The surface this antibody Fv covers on FAD assembly factor SdhE, from Parvibaculum sedimenti, is mostly helical, with acidic side chains lying beside hydrophobic and basic ones.

Target sequence: MAENPPTDHDIRLRRLKFRSWHRGIKEMDLILGHFADEMLDSLAPADLDDYERLIEIQDITLYNWISGHEKVPAEFETSVFNRIRSAQHLKTALWQQNG

Starting Fv: VH: QVQLQQSDAELVKPGASVKISCKASGYNFTFFLMHWAKQKPEQGLEWIGYINPDNGITKYNEKFKGKATLTADKSSSTAYMQLNSLTSEDSAVYFCKRSLLDHWGQGTTLTVSS VL: DIQMTQSPASLSVSVGETVTITCRASENIGRGLAWYQQKQGKSPQLLVYAVSYLADGVPSRFSGSGSGTQYSLKINSLQSEDFGSYYCQHYYSSVRTFGGGTRLEIK

The two are predicted to dock like this:
Amino acid sequence: MAENPPTDHDIRLRRLKFRSWHRGIKEMDLILGHFADEMLDSLAPADLDDYERLIEIQDITLYNWISGHEKVPAEFETSVFNRIRSAQHLKTALWQQNG
Amino acid sequence: QVQLQQSDAELVKPGASVKISCKASGYNFTFFLMHWAKQKPEQGLEWIGYINPDNGITKYNEKFKGKATLTADKSSSTAYMQLNSLTSEDSAVYFCKRSLLDHWGQGTTLTVSS
Amino acid sequence: DIQMTQSPASLSVSVGETVTITCRASENIGRGLAWYQQKQGKSPQLLVYAVSYLADGVPSRFSGSGSGTQYSLKINSLQSEDFGSYYCQHYYSSVRTFGGGTRLEIK
Repeated sequence: MAENPPTDHDIRLRRLKFRSWHRGIKEMDLILGHFADEMLDSLAPADLDDYERLIEIQDITLYNWISGHEKVPAEFETSVFNRIRSAQHLKTALWQQNG
Repeated sequence: QVQLQQSDAELVKPGASVKISCKASGYNFTFFLMHWAKQKPEQGLEWIGYINPDNGITKYNEKFKGKATLTADKSSSTAYMQLNSLTSEDSAVYFCKRSLLDHWGQGTTLTVSS
Repeated sequence: DIQMTQSPASLSVSVGETVTITCRASENIGRGLAWYQQKQGKSPQLLVYAVSYLADGVPSRFSGSGSGTQYSLKINSLQSEDFGSYYCQHYYSSVRTFGGGTRLEIK
């Protein structure tokens, strides 16, 4: 018997993880890629939808929202966005790049 | 600062159940997964599973299905692991660990003796 | 589930030597690979995440590398505080798996 093929969900997660790691800015690779590898499998459907929508935003804009240089629009201030912004490693990575 | 404080060591009889706690502080408890791991003396680490405290979603290592049950209490920022039908093979140190980077509890030693 | 095969199981070396520890995954895990150090009687501590990124405070003599299914941790110019146990772990899929561990001892 052939092995079970990946589900649509598995394909979606794999694509989201790939996109999370392949950004235009190194900092965004680390912020989004590490989050995706650790967290995406555990997200409820609505949270996963919110994440997918969030990573469509341009890297410079996302960086400014996460770092607090710009206020995040209400439609993107989701549970998943707040988790990303709260990660301890994100703050350290942002500071260390300037040193 | 992030801190994970585990409950004290337990000495229990075979066949009993035990519930180990992991109280989180210094961060939003519901924003990160809580993982659990087992380590027998002079042996390696085994991943038991995780719980997402926000939504209650759990994932278990197949080896621990039926042995371990993971729960979380948002109001007390505490994760729990219940171990059932204890045998001497369950004697180990158990760790909780927050997802994303390096935040481990101090470990809880469980001794199962007849 | 993704299996992690770590080698060697133990290694006896002298201060100043260079050590390489390897992990093989049973399938592609991309960048979802971490390395932990554990001293006797202590909780594990993160050394490396995302294959090659050092955790805060980890000396630059540690480095991680690899892709696909093959990964390595290298310790250049070993120091006395580096002895202990080392574990790889993948976090690419919902199930997480540790490697079997490597005990690093003074020769």

Every structure and binding outcome here comes from computation, and nothing has been measured. Binder residues carry a VH or VL label, and the rest are the target's. Numbering runs sequentially along each chain, not by an antibody scheme. Each candidate is built on and compared with the template, the best design so far.

Q: What does VH Y50L/VL G32Y do to the starting design?

A: Predicted affinity falls sharply, and no reliable pose emerges. In the template, VH Tyr50 rests against Ser42 and VL Gly32 grazes Asp37. A ring may not fit where glycine sits, though this candidate cannot separate the changes.

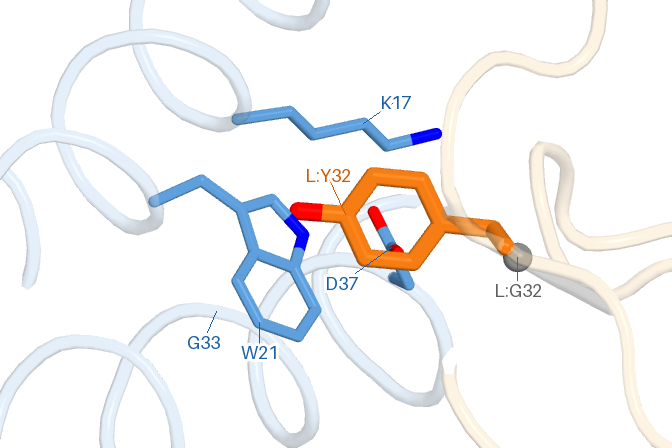
VL G32Y is overlaid on the template's pose near Trp21 and Asp37, with the old residue gray, the new orange and the target's blue. Throughout, dashed lines are the polar contacts of just the one model drawn; the description keeps to bonds found in a majority of the models.

Q: How does VH N55W, in CDR-H2, fare?

A: Predicted binding holds level, so the template stays. Tryptophan keeps the hydrogen bond to the Ser42 backbone and adds contact with Leu43, Ala44 and Pro45, to no evident benefit.

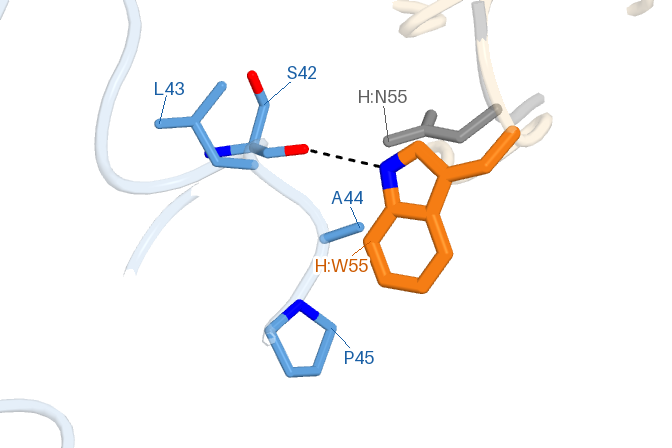
VH N55W is shown with Ser42, Leu43, Ala44 and Pro45.

Q: What follows from VH F32I/S99N?

A: The pair is predicted to destabilize the complex severely, leaving its geometry uncertain. VH Phe32 had lain against Ser86 and Ala87, while VH Ser99 skimmed Glu38 and Met39. Either losing the ring or crowding CDR-H3 could be responsible.

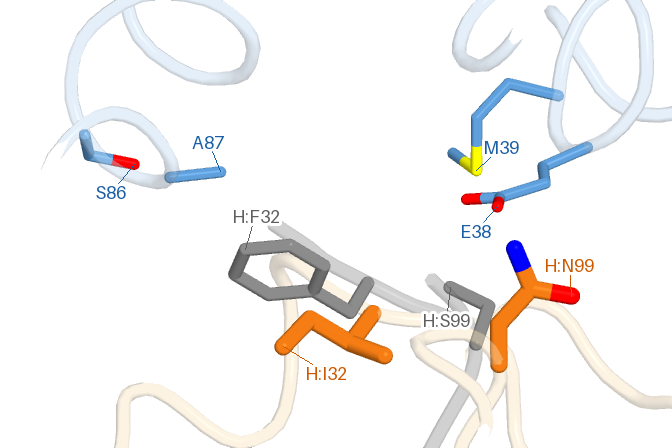
VH F32I/S99N appears with Glu38, Met39, Ser86 and Ala87.

Q: And VH T30E/Y50L?

A: Predicted affinity is essentially unchanged, and neither change is kept. The VH Glu30 backbone hydrogen-bonds to Arg83, which threonine only brushed, while VH Leu50 hardly reaches Ser42. Tolerance of this leucine suggests that VL G32Y caused the first candidate's drop.

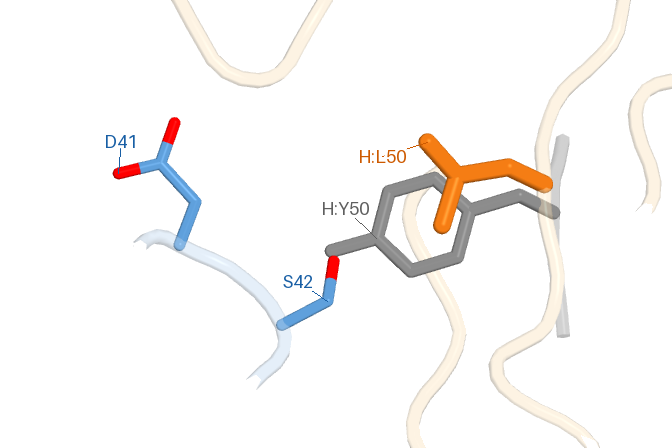
VH Y50L is drawn beside Asp41 and Ser42.

Q: What happens with VH L33S/S99G?

A: This candidate is a poorer predicted binder. VH Ser33 trades leucine's contacts with Met39 and Ser42 for hydrogen bonds to Glu38, which VH Gly99 just grazes. The pose shifts, and VH Leu100 leaves His34 and Phe35. The new bonds may not repay the lost nonpolar contact.

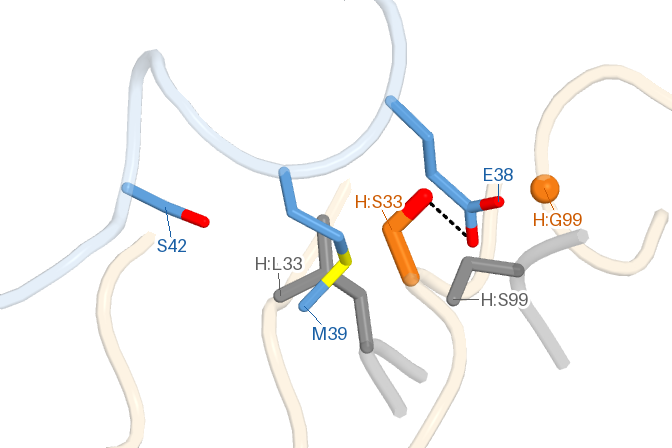
VH L33S/S99G is shown with Glu38, Met39 and Ser42.

Q: How does VL R31D/A50T compare?

A: It is predicted to bind about as well, and is set aside. VL Asp31 loses most of arginine's contact with Trp21, while VL Thr50 meets Leu30 and hydrogen-bonds to His34. As the pose moves, VH Leu100 loses His34 and Phe35, so gains and losses plausibly cancel.

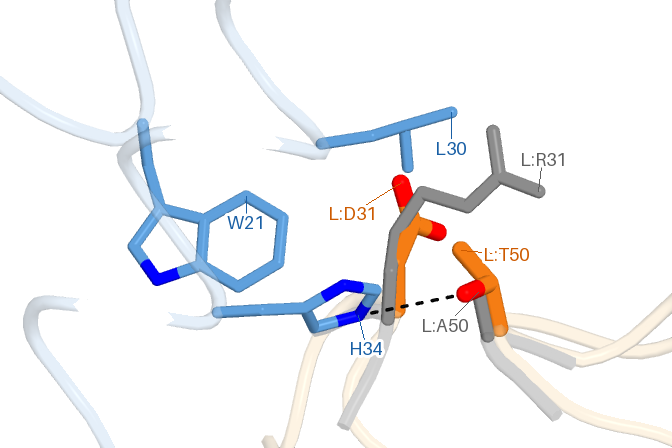
VL R31D/A50T appears near Trp21, Leu30 and His34, with the template overlaid on the new pose.

Q: What is the effect of VH F31Y, in CDR-H1?

A: Modelled affinity stays about the same, and phenylalanine remains. Either ring lies against Asn82, Arg83 and Ser86, so the hydroxyl seems to add little.

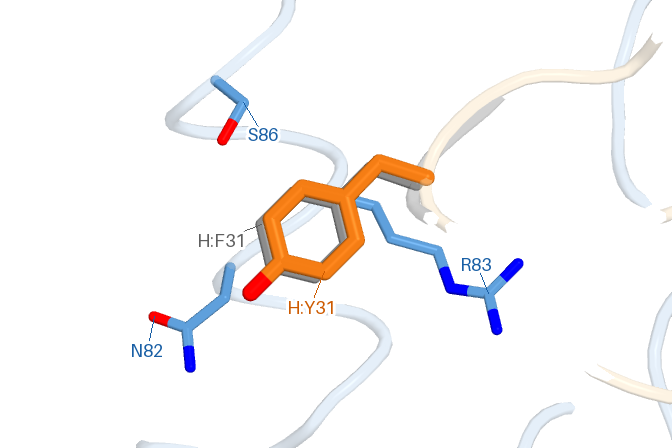
VH F31Y is drawn with Asn82, Arg83 and Ser86.

Q: Where does VH L33F/VL Y92T lead?

A: The candidate is predicted to bind far more weakly, with no dependable pose. Phenylalanine may be too bulky for leucine's place against Met39 and Ser42. VL Tyr92 bonded to Lys17 through its backbone, as threonine could, but neither change is tested alone.

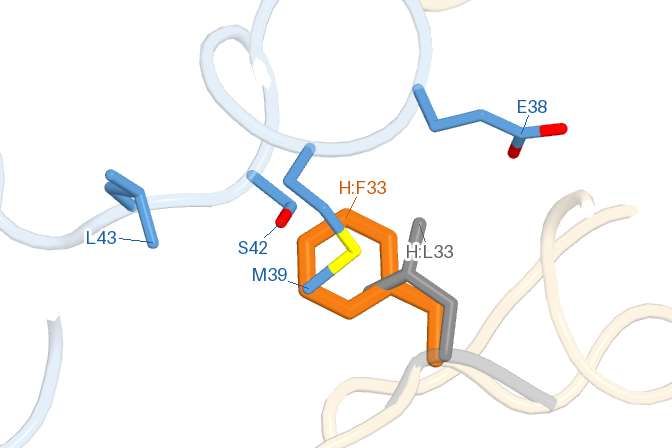
VH L33F is overlaid on the template's pose near Glu38, Met39, Ser42 and Leu43.

Q: What about VH F32W/L100R?

A: Predicted affinity falls. VH Trp32 keeps Ala87 but exchanges Ser86 for Met39 and Arg83. VH Arg100 hydrogen-bonds to His34 and reaches Ala87 and His89, giving up leucine's contacts with Phe35, Glu38 and Met39. A charge probably suits this partly hydrophobic patch poorly.

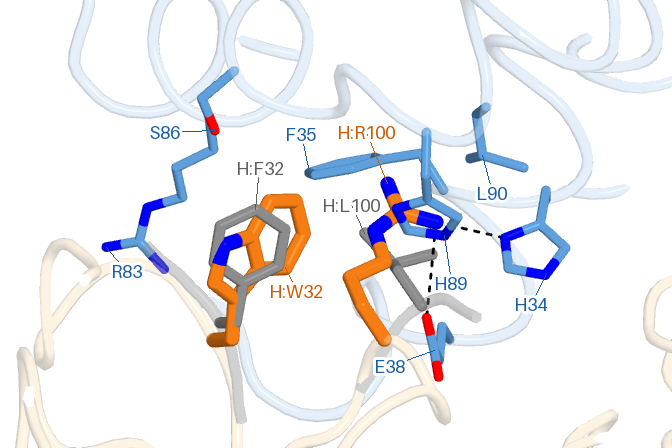
VH F32W/L100R is shown with His34, Phe35, Glu38, Arg83, Ser86 and His89.

Q: How does VH L33V turn out?

A: It is predicted to bind more tightly and becomes the template. Valine keeps Met39 and releases Ser42. Asp41 loses a hydrogen bond to the VL Ser94 backbone but gains one with VH Tyr50, plus a salt bridge with VL Arg96. A compact hydrophobic residue may let these neighbors settle while still covering Met39.

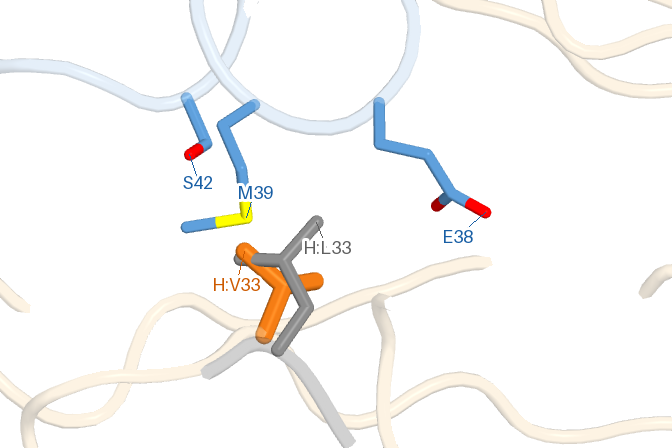
VH L33V appears beside Glu38, Met39 and Ser42.

Q: What does VH L100F/VL S94A do?

A: The pair is predicted to stabilize the complex, and both changes carry forward. VH Phe100 retains His34, Phe35, Glu38 and Met39 and extends to Ala87 and His89. VL Ala94 touches Asp41 as serine did. The ring's wider reach is the likelier cause, though it is not isolated.

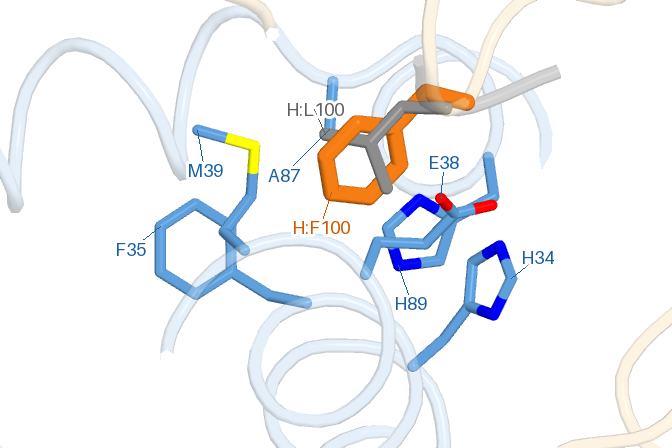
VH L100F is drawn with His34, Phe35, Glu38, Met39, Ala87 and His89.

Q: How does VH K59F/VL E27V fare?

A: Weaker binding is predicted, so the template stands. VH Phe59 meets Asp41 and Ser42, whereas lysine had no lasting contact, and VL position 27 has none either way. VH Tyr50 and VL Arg96 lose their bonds to Asp41, suggesting that the ring disturbs a useful arrangement.

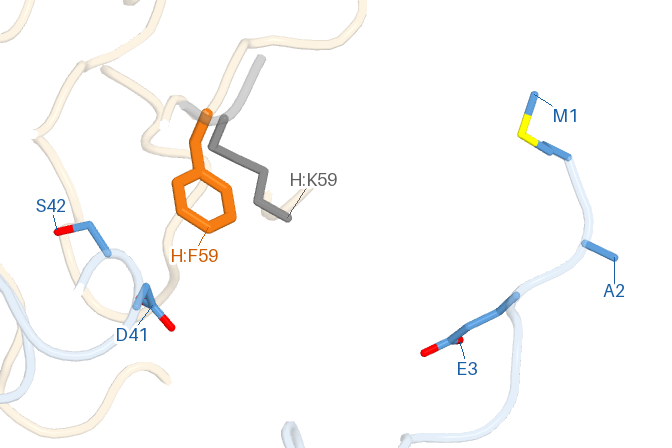
VH K59F is shown with Asp41, Ser42 and the target's N-terminal residues.

Q: What comes of VH Y50W/VL Y49K?

A: Predicted affinity hardly moves, and the pair is left behind. VH Trp50 still covers Asp41 and Ser42 but lacks tyrosine's hydrogen bond. In the framework, VL Lys49 keeps His34 and loses His89. A new salt bridge between VL Arg31 and Asp29 may compensate.

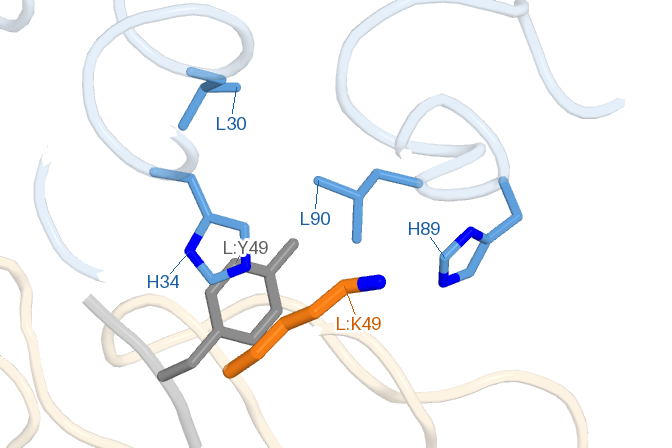
VL Y49K appears with Leu30, His34, His89 and Leu90.

Q: And VH L101G/VL Y92R?

A: This is a better predicted binder and the new template. VL Arg92 preserves the hydrogen bond from its backbone to Lys17 and adds a salt bridge with Asp37. VH Gly101 gives up leucine's contact with Gln88. Charge pairing plausibly explains the gain, although glycine may also ease the shape of CDR-H3.

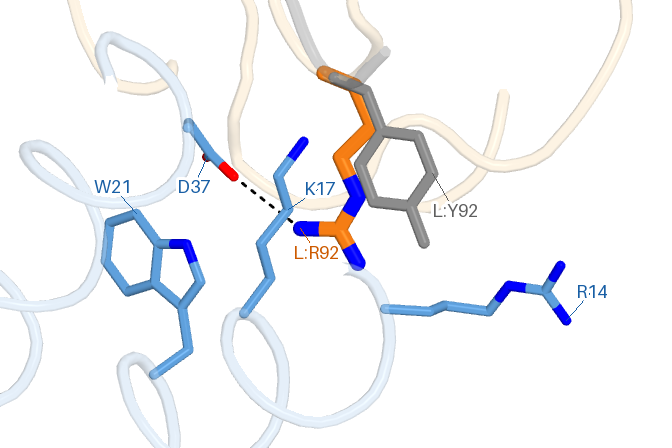
VL Y92R is drawn with Arg14, Lys17, Trp21 and Asp37.

Q: What results from VH N55G/VL A94L?

A: Predicted affinity falls steeply, and the template is retained. VH Gly55 loses asparagine's bond to the Ser42 backbone, and VH Asn52 also loses a bond to Ser42. VL Leu94 touches Asp41 as alanine did. The lost bonds may matter most, since the tolerated VH Trp55 kept them, but leucine's bulk could contribute.

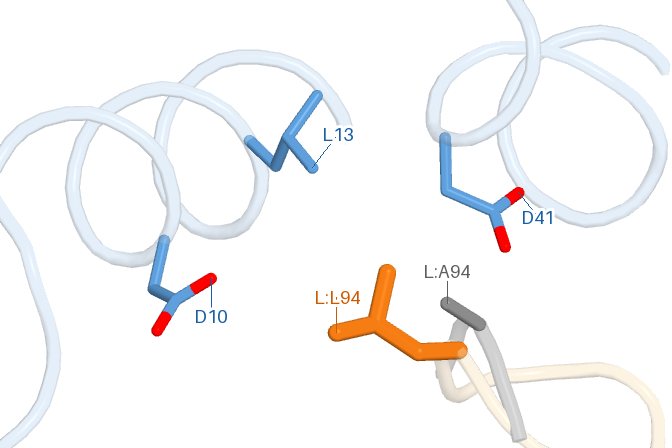
VL A94L is shown with Asp10, Leu13 and Asp41.

The best design overall carries VH L33V/L100F/L101G and VL Y92R/S94A. It has a confidently modelled interface and is predicted to bind far more tightly than the start.

Final Fv: VH: QVQLQQSDAELVKPGASVKISCKASGYNFTFFVMHWAKQKPEQGLEWIGYINPDNGITKYNEKFKGKATLTADKSSSTAYMQLNSLTSEDSAVYFCKRSFGDHWGQGTTLTVSS VL: DIQMTQSPASLSVSVGETVTITCRASENIGRGLAWYQQKQGKSPQLLVYAVSYLADGVPSRFSGSGSGTQYSLKINSLQSEDFGSYYCQHYRSAVRTFGGGTRLEIK

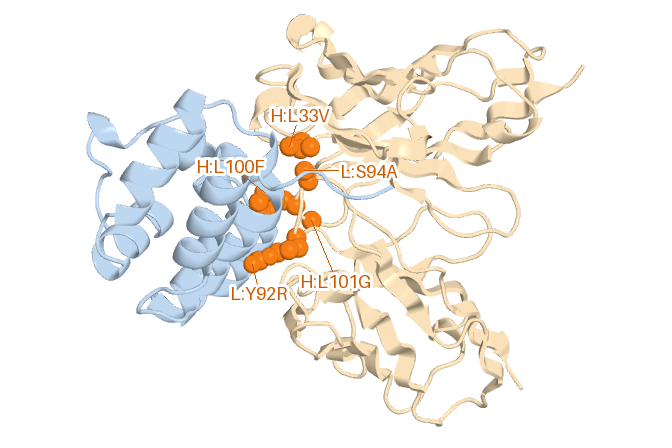
The whole complex shows the target in pale blue and the binder in pale orange, with side chains changed from the start as orange spheres.

On this target, the predictions favor a hydrophobic center: compact valine at VH 33 against Met39, and phenylalanine at VH 100 spanning His34, Phe35, Met39 and His89. Beside it, aromatic rings at VH 31 and 32 cover the surface around Ser86. Along the acidic stretch, they favor arginines at VL 92 and 96, paired with Asp37 and Asp41, and hydrogen-bond donors at VH 52 and 55 facing Ser42.

Designs with bulk at VL 32, VL 94, VH 33 or VH 59 are poorer predicted binders, as are those with serine at VH 33, glycine at VH 55, arginine at VH 100, or replacements for VH Phe32 or VH Ser99. Each of these cautions comes from paired changes, so the blame on any one position remains an inference.